# Side-chain requirements at a nanobody interface with a diphthamide synthase domain protein

A site made largely of loops poses a mixed chemical problem: exposed backbone groups and charged side chains lie beside nonpolar ones, and a binder must compensate for the water it displaces from them. The site examined here, on a diphthamide synthase domain-containing protein from Bacteroidia, combined such loops with neighbouring helices and strands. All structures and binding effects were computed rather than measured, and may be mistaken.

Target sequence: MKAFVSWSSGKDCMHALYHFLKNPENQAVCLLNMSGEGNGQPHSHGISSAMIRKQAARLNIPLLQKTTSRGNYEKNMKEAIARLKSEGVDAGVFGDIYLQEHRTWIERVCGEAGVSAVFPLWDKSTSGLMEQFITERFKTIVVSVRKEKLPKSFLGRLIDNNFLTDIHTFPATDPCGENGEYHTFVFDGPLFVAPILFEKGDITEDDKHWFLDIK

Starting nanobody (VHH), numbered sequentially rather than by an antibody scheme: QVQLVESGGGLVQAGGSLRLACIASGRTSSLYTMAWFRQAPGKEREFVAAINLSSGNTYYGESVKGRFTISRDNAKNTVYLQMNRLKPEDTAVYFCAAIVVVVRNPARPLAYDFWGQGTQVTVSS

Backbone model:
């Protein structure tokens, strides 16, 4: 199966890619990154287009970045998928875990563009996925934290066994952050040709989140 | 679960040869690549050689290229390392390793899911 992978630079899309590649007949031929803002600014998740390009280079997988606005997201996604389908892609891989409304939307969009949707992480225990991800040796940093869900001290932490132990003390928070409790950047792991070198930058905030800049 | 067992290590004089073997057991059908790494005292693990079990493609570290040959016997779930023209600098513990996912850089220890216990190779001058 030749697939594009829906790409955000975080742990879930990385983990979905990893599981997809466990079948030797599967090929991840493109990372598809849909920027939700038309100006390319990294403020909402703290990850620049440049960092995502560096990540794709370290994975040695081609990257397709599409800047899109709210009103044209689906149109631009379908156009990207149609182009990839004409180049031999027959599936898209998505890191979604349990939000059915997201899955339903993805399956419709992919079906209308003539590709299948694959969800390697779907309906698995989120604590179990975190344990697997850590055991699989991915190196990951927390780059955003939702104020009502987790303390500021979670910002800039590495995803390790201590992180998993600590996040379990917050029972209203999903360990994988599927409801936006936190976001991550993966900078090393088994699929990387070399680690991504970066520096921690400024901490910023809005009324709902803390963000860590990385550069 | 995969288990890797190395054999064939020992003492050899400079210029000599040894053949290492690594036998895989357990869920071996999931393996894509097997490799040899080595570690001398006080040093980091160094990549020696790797082989893709499906394609037979081989990869070598610069320090061993032209002297060492990695090969496979898929029927026996075994990978071999033929080491020729051995030098004192080749003295190390040699580890067999295996991965379950296709990777771009098989020289990184981080890529490997399973490791053997190692076998000592000592090259005397």
């Amino acid at each position: 199966m030749k697939a594009f992978v829906s790409w955000s630079s975080g742990k879930d899309c990385m983990h979905a890619l990893y599981h997809f590649l466990k079948n030797p007949e599967n090929q991840a031929v493109c990372l598809l990154n849909m920027s939700g803002e038309g100006n390319g600014q990294p403020h909402s998740h703290g990850i620049s287009s440049a960092m995502i390009r560096k990540q794709a280079a370290r994975l040695n997988i081609p990257l397709l970045q599409k800047t899109t606005s709210r009103g044209n997201y689906e149109k631009n996604m379908k156009e990207a998928i149609a182009r990839l389908k004409s180049e031999g892609v027959d599936a898209g891989v998505f890191g979604d875990i349990y939000l059915q409304e997201h899955r339903t939307w993805i399956e419709r969009v992919c079906g209308e563009a003539g590709v299948s949707a694959v969800f390697p992480l779907w309906d698995k225990s989120t604590s179990g996925l975190m344990e697997q991800f850590i055991t699989e040796r991915f190196k990951t940093i927390v780059v955003s934290v939702r104020k009502e869900k987790l303390p500021k001290s979670f910002l800039g932490r590495l995803i390790d066994n201590n992180f998993l132990t600590d996040i379990h003390t917050f029972p209203a928070t999903d360990p994988c952050g599927e409801n936006g409790e936190y976001h991550t950047f993966v900078f090393d792991g088994p699929l990387f040709v070399a680690p991504i070198l970066f520096e921690k930058g400024d901490i910023t905030e809005d009324d709902k989140h803390w963000f860590l800049d990385i550069k | 679960q995969v288990q890797l067992v190395e054999s064939g290590g020992g003492l050899v004089q400079a210029g000599g040869s040894l053949r290492l073997a690594c036998i895989a057991s357990g869920r071996t059908s999931s393996l894509y690549t097997m490799a040899w790494f080595r570690q001398a005292p006080g040093k980091e693990r160094e990549f020696v050689a790797a082989i893709n079990l499906s394609s037979g493609n081989t990869y070598y570290g610069e320090s061993v290229k032209g002297r060492f040959t990695i090969s496979r016997d898929n029927a026996k779930n075994t990978v071999y390392l033929q080491m020729n023209r051995l030098k004192p600098e080749d003295t190390a513990v040699y580890f067999c390793a295996a991965i379950v996912v296709v990777v771009r850089n098989p020289a990184r220890p981080l890529a490997y899911d399973f490791w053997g216990q190692g076998t000592q190779v000592t090259v005397s001058s």

The starting model engaged the target mainly through CDR3, the third complementarity-determining loop. Each mutant carried one swap and was compared with the template, meaning the best design up to that point.

## CDR3 along the target's Gly189–Pro195 loop

The N105H swap replaced a binder asparagine that lay against target Val193 and hydrogen-bonded to its backbone. Predicted binding was sharply reduced, and the starting design remained the template. The mutant could not be placed reliably on the target, which suggested that the larger imidazole ring did not reproduce the amide's fit against the backbone.

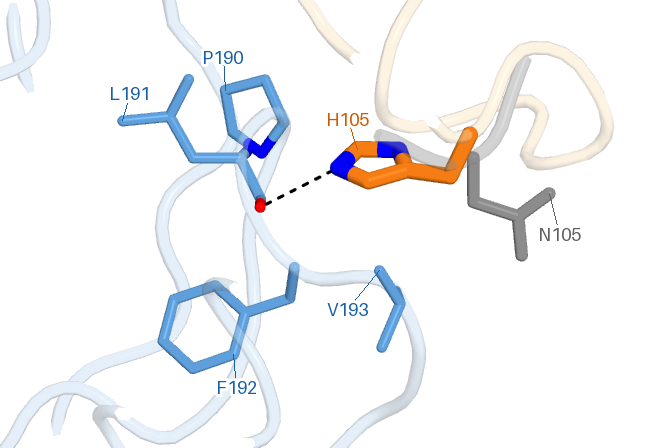
The N105H swap, with the old side chain in gray, the new one in orange and target residues Pro190 to Val193 in blue. Throughout, dashed lines are the polar contacts of just the one model drawn; the text follows the consensus of the predictions, so the two can differ.

Binder Leu110, changed in L110I, rested on target Arg137 and Gly189, and its backbone formed a hydrogen bond with Arg137. The mutant scored above the template and took its place. Isoleucine preserved these contacts, while binder Arg104 gained packing against target Leu191. Branching closer to the backbone may have steadied CDR3 in a more complementary shape.

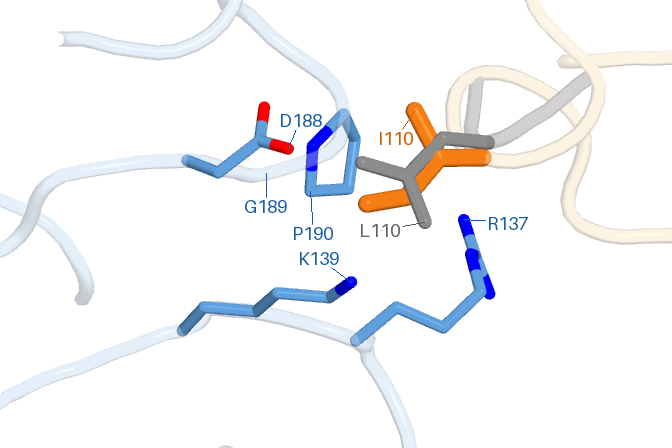
The L110I swap beside target Arg137, Lys139 and Gly189.

In R108L, leucine replaced a binder arginine that formed a salt bridge with target Asp188, hydrogen-bonded to the Phe192 backbone and leaned on Ala194. The result was a large predicted loss, so arginine stayed. No dependable binding arrangement emerged, probably because a hydrocarbon side chain could supply neither polar interaction.

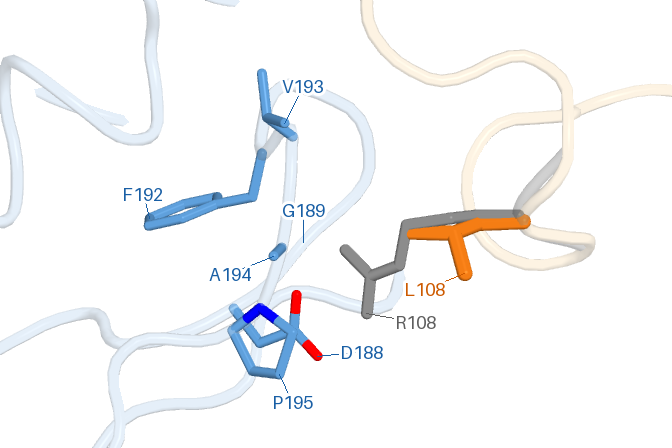
The R108L mutant laid onto the template's pose, near target Asp188, Phe192 and Ala194.

## The CDR3 margin near target Leu191

The V102Q swap altered a binder valine that only grazed target Leu21 and Leu191. It was expected to enhance affinity and was carried forward alongside L110I. Gln102 itself merely brushed Leu191. Binder Arg104 now lay against target Asn60, giving up its contact with Leu191 and a hydrogen bond to the Leu59 backbone, while the backbone of binder Tyr112 lost a hydrogen bond to target Arg137. These shifts did not readily explain the gain.

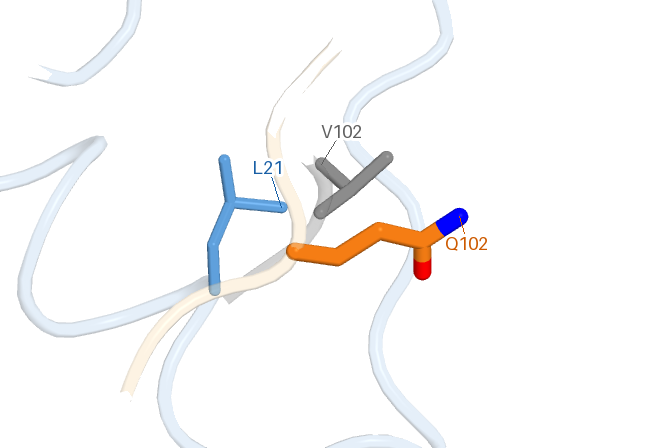
The V102Q swap next to target Leu21.

## Around target Asp188 and Arg137

With R108F, an aromatic ring took the place of the binder arginine that engaged target Asp188, Phe192 and Ala194. This mutant ranked far worse and was set aside. Its position on the target was uncertain; although flat like arginine's guanidinium group, a phenyl ring presumably could not stand in for its charge and hydrogen-bond donors.

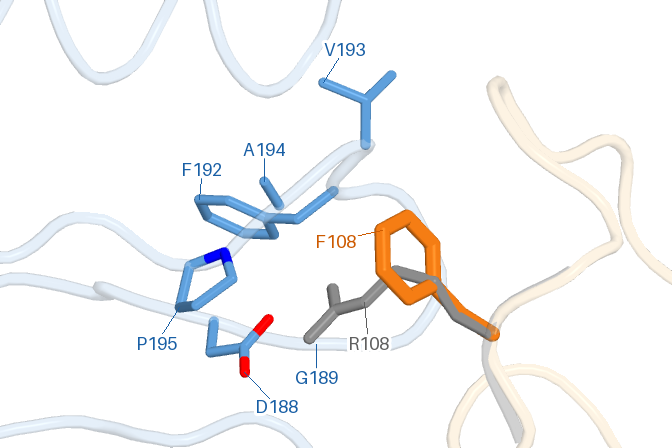
The R108F mutant superimposed on the template's pose, with target Asp188, Phe192 and Ala194.

The I110L swap restored the original binder residue where isoleucine had touched target Gly189 and Arg137 and bonded to the latter through its backbone. The mutant scored below the template, which kept Ile110. Leucine made the same contacts, so the preference for isoleucine, now seen with either valine or glutamine at position 102, probably reflected finer differences in shape or loop conformation.

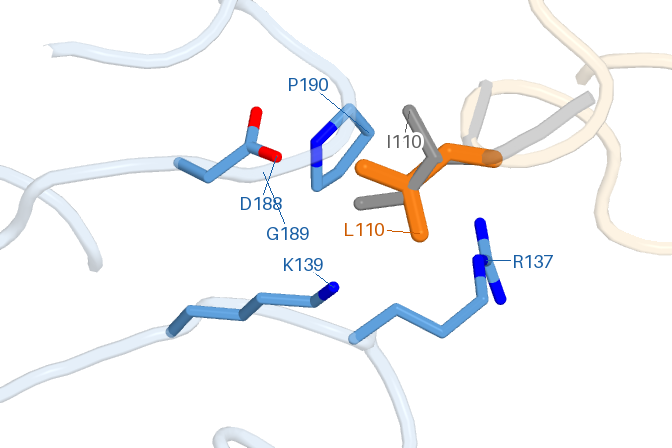
The I110L swap near target Arg137, Asp188 and Gly189.

Proline was introduced by R108P, removing the binder side chain that reached target Asp188 and the Phe192 backbone. Predicted affinity fell steeply, and the swap was not retained. The model yielded no trustworthy complex. Proline might have distorted CDR3, but the missing polar group offered a simpler explanation that also covered leucine and phenylalanine.

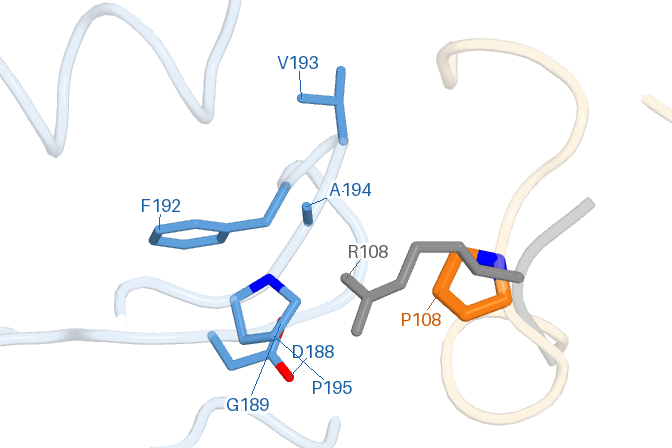
The R108P mutant overlaid on the template's pose, beside target Asp188 and Phe192 to Pro195.

The R108K swap put a different cation at the binder position that paired with target Asp188 and contacted Phe192 and Ala194. It scored far below the template, and arginine was again kept. Even with lysine, the binding geometry was unresolved. Positive charge alone thus appeared insufficient: arginine's longer reach and broad array of donors were probably needed to engage carboxylate and backbone together.

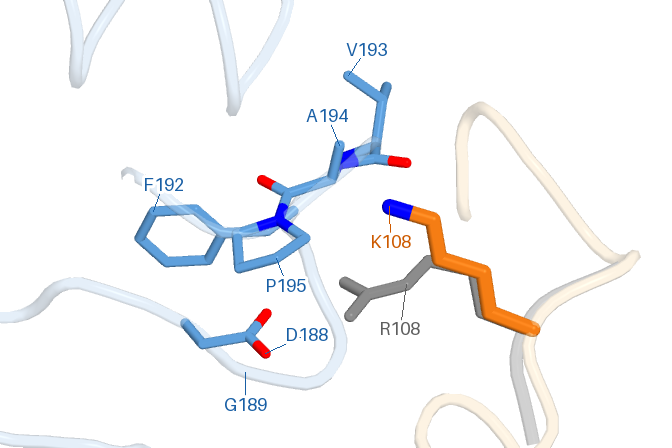
The R108K mutant placed on the template's pose, with target Asp188, Gly189 and Phe192.

In I110E, glutamate replaced the binder isoleucine lying against target Arg137 and Gly189. A large predicted loss followed, leaving the template as it was. No reliable pose was found, despite the apparent opportunity to pair with Arg137. A carboxylate may have been costly to desolvate in a spot suited to nonpolar packing, and nearby target Asp188 may have repelled it.

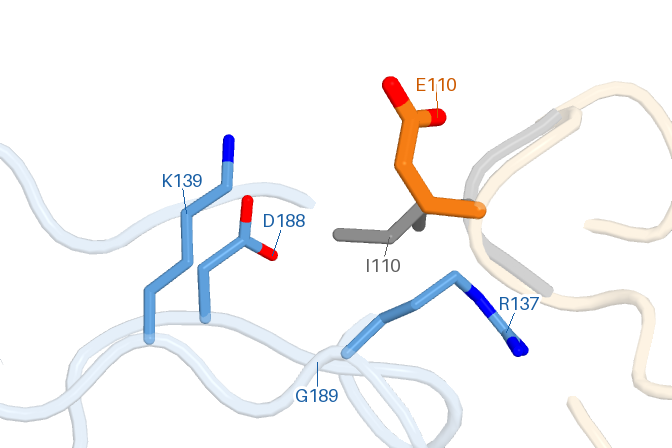
The I110E swap among target Arg137, Lys139, Asp188 and Gly189.

Binder Tyr112, exchanged in Y112E, made only glancing contact with target Arg137. The swap was expected to reduce affinity greatly and was discarded. The mutant had no well-defined placement, an effect that so slight a contact could not explain. The aromatic ring may have supported the fold of CDR3, or the added charge beside binder Asp113 may have disturbed the loop.

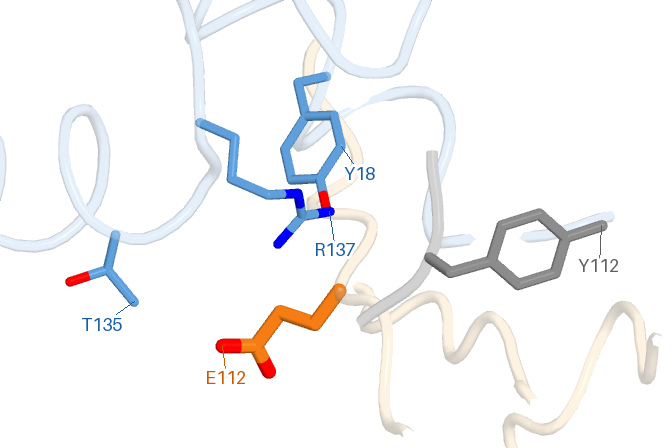
The Y112E mutant laid onto the template's pose, near target Tyr18, Thr135 and Arg137.

## The nonpolar stretch from target Pro190 to Val193

The R104P swap replaced a binder arginine that contacted target Asn60 and Val193 and hydrogen-bonded to the Asn60 backbone. Predicted binding was improved, and this mutant became the template. Pro104 settled against target Leu191, Phe192 and Val193, while binder Tyr32 ceased to pack against target Pro24. The compact ring probably suited this nonpolar stretch, and its restricted backbone may have helped preorganize CDR3, outweighing the lost hydrogen bond.

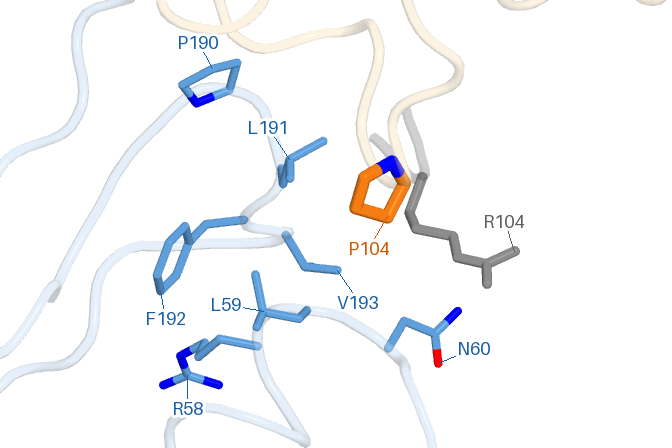
The R104P swap with target Arg58 to Asn60 and Pro190 to Val193.

At the adjacent binder position, V103I enlarged a valine that just skimmed target Pro190. The mutant ranked worse, so valine was retained. Isoleucine touched Pro190 as lightly as before, and binder Tyr32 regained its packing with target Pro24. Nothing in these contacts accounted for the decline.

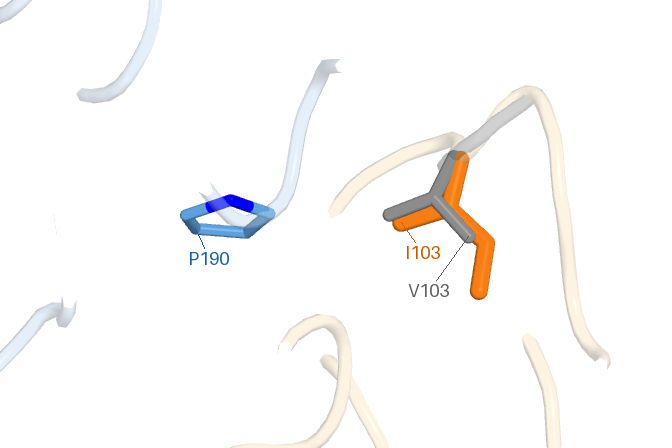
The V103I swap beside target Pro190.

## CDR1 and CDR2

In CDR1, Y32N exchanged a tyrosine that by then had only marginal contact with target Pro24. Predicted binding was essentially unchanged, and the template kept tyrosine. Asn32 had no persistent partner on the target, although binder Val100 came to rest against target Lys22. The aromatic ring therefore seemed to contribute little in this background.

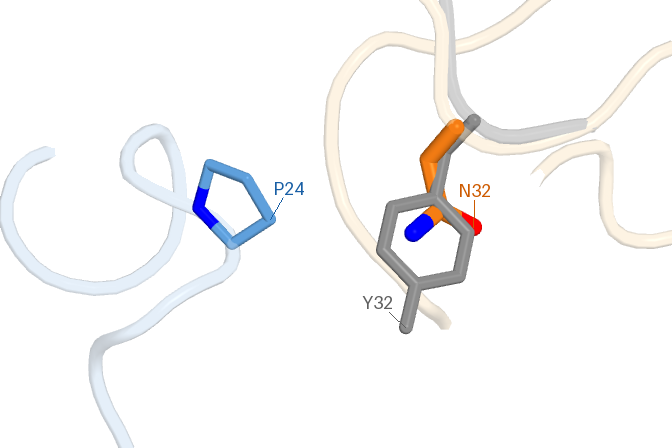
The Y32N swap near target Pro24.

In CDR2, N57T changed an asparagine that made no lasting contact with the target. The mutant scored about level with the template and was not adopted. Threonine likewise stayed unengaged, while binder Tyr32 again packed against target Pro24. Position 57 probably lay too far from the interface for this small polar exchange to matter.

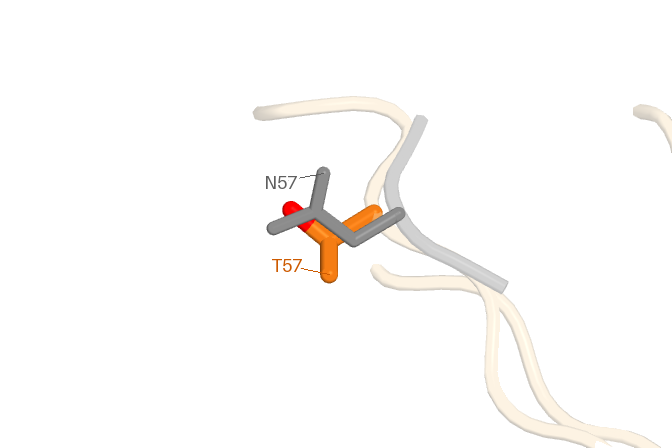
The N57T swap, with no target residue close enough to be drawn.

## CDR3 from target Asp188 to the Tyr18 helix

The R108G swap removed the binder side chain linking target Asp188, Phe192 and Ala194. Predicted binding was severely reduced, and the template stood. No credible bound arrangement was obtained. Glycine may have loosened the loop, but the similar result with every replacement tried here pointed to loss of the guanidinium group as the common cause.

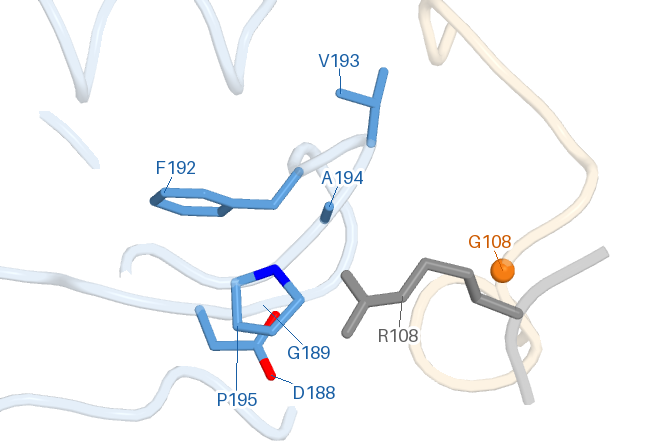
The R108G mutant superimposed on the template's pose, with target Asp188, Phe192 and Ala194.

Binder Val101, replaced in V101W, sat against Tyr18 and Leu21 on a target helix. The mutant ranked far worse and was not kept. Tryptophan still contacted Tyr18 but met Lys22 instead of Leu21. The indole was probably too bulky for the space that valine occupied, sacrificing a close hydrophobic fit.

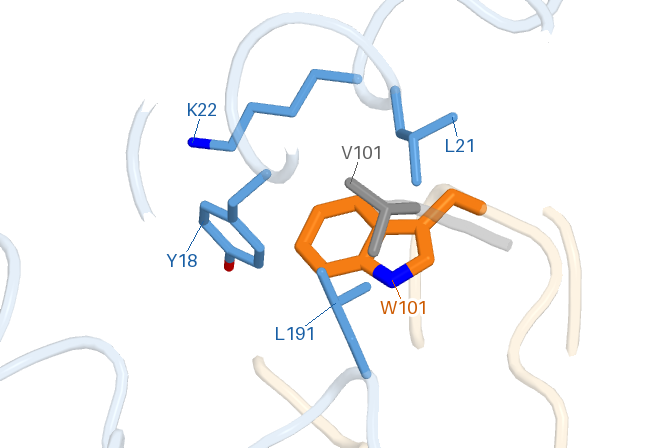
The V101W swap among target Tyr18, Leu21, Lys22 and Leu191.

## The resulting interface

The best design combined L110I, V102Q and R104P. It ranked far better than the starting nanobody, and its interface was predicted with confidence.

Final sequence: QVQLVESGGGLVQAGGSLRLACIASGRTSSLYTMAWFRQAPGKEREFVAAINLSSGNTYYGESVKGRFTISRDNAKNTVYLQMNRLKPEDTAVYFCAAIVVQVPNPARPIAYDFWGQGTQVTVSS

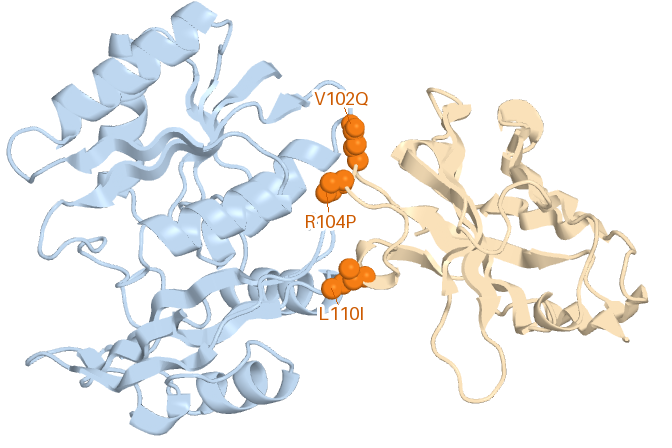
The whole final complex, with the target in pale blue, the binder in pale orange and the side chains that differ from the start as orange spheres.

The predictions favored a CDR3 that combined precise polar contacts with compact nonpolar packing. Binder position 108 called for arginine to join target Asp188 and the Phe192 backbone, and position 105 favored asparagine over histidine against the Val193 backbone. Binder Asp113 formed a hydrogen bond with target Tyr18 and a salt bridge with Arg137, although its importance was never tested by a swap.

For packing, the models preferred binder Val101 against target Tyr18 and Leu21, Pro104 against Leu191 to Val193, and Ile110 against Gly189, with its backbone bonded to Arg137. They also favored Gln102, Val103 and Tyr112 over the alternatives tried, showing that a lightly touching residue was not necessarily free to vary. The swaps in CDR1 and CDR2 made little difference. On this computed evidence, the changes most to be avoided were replacing Arg108, even with lysine, introducing glutamate at 110 or 112, and placing a bulky ring at 101 or 105.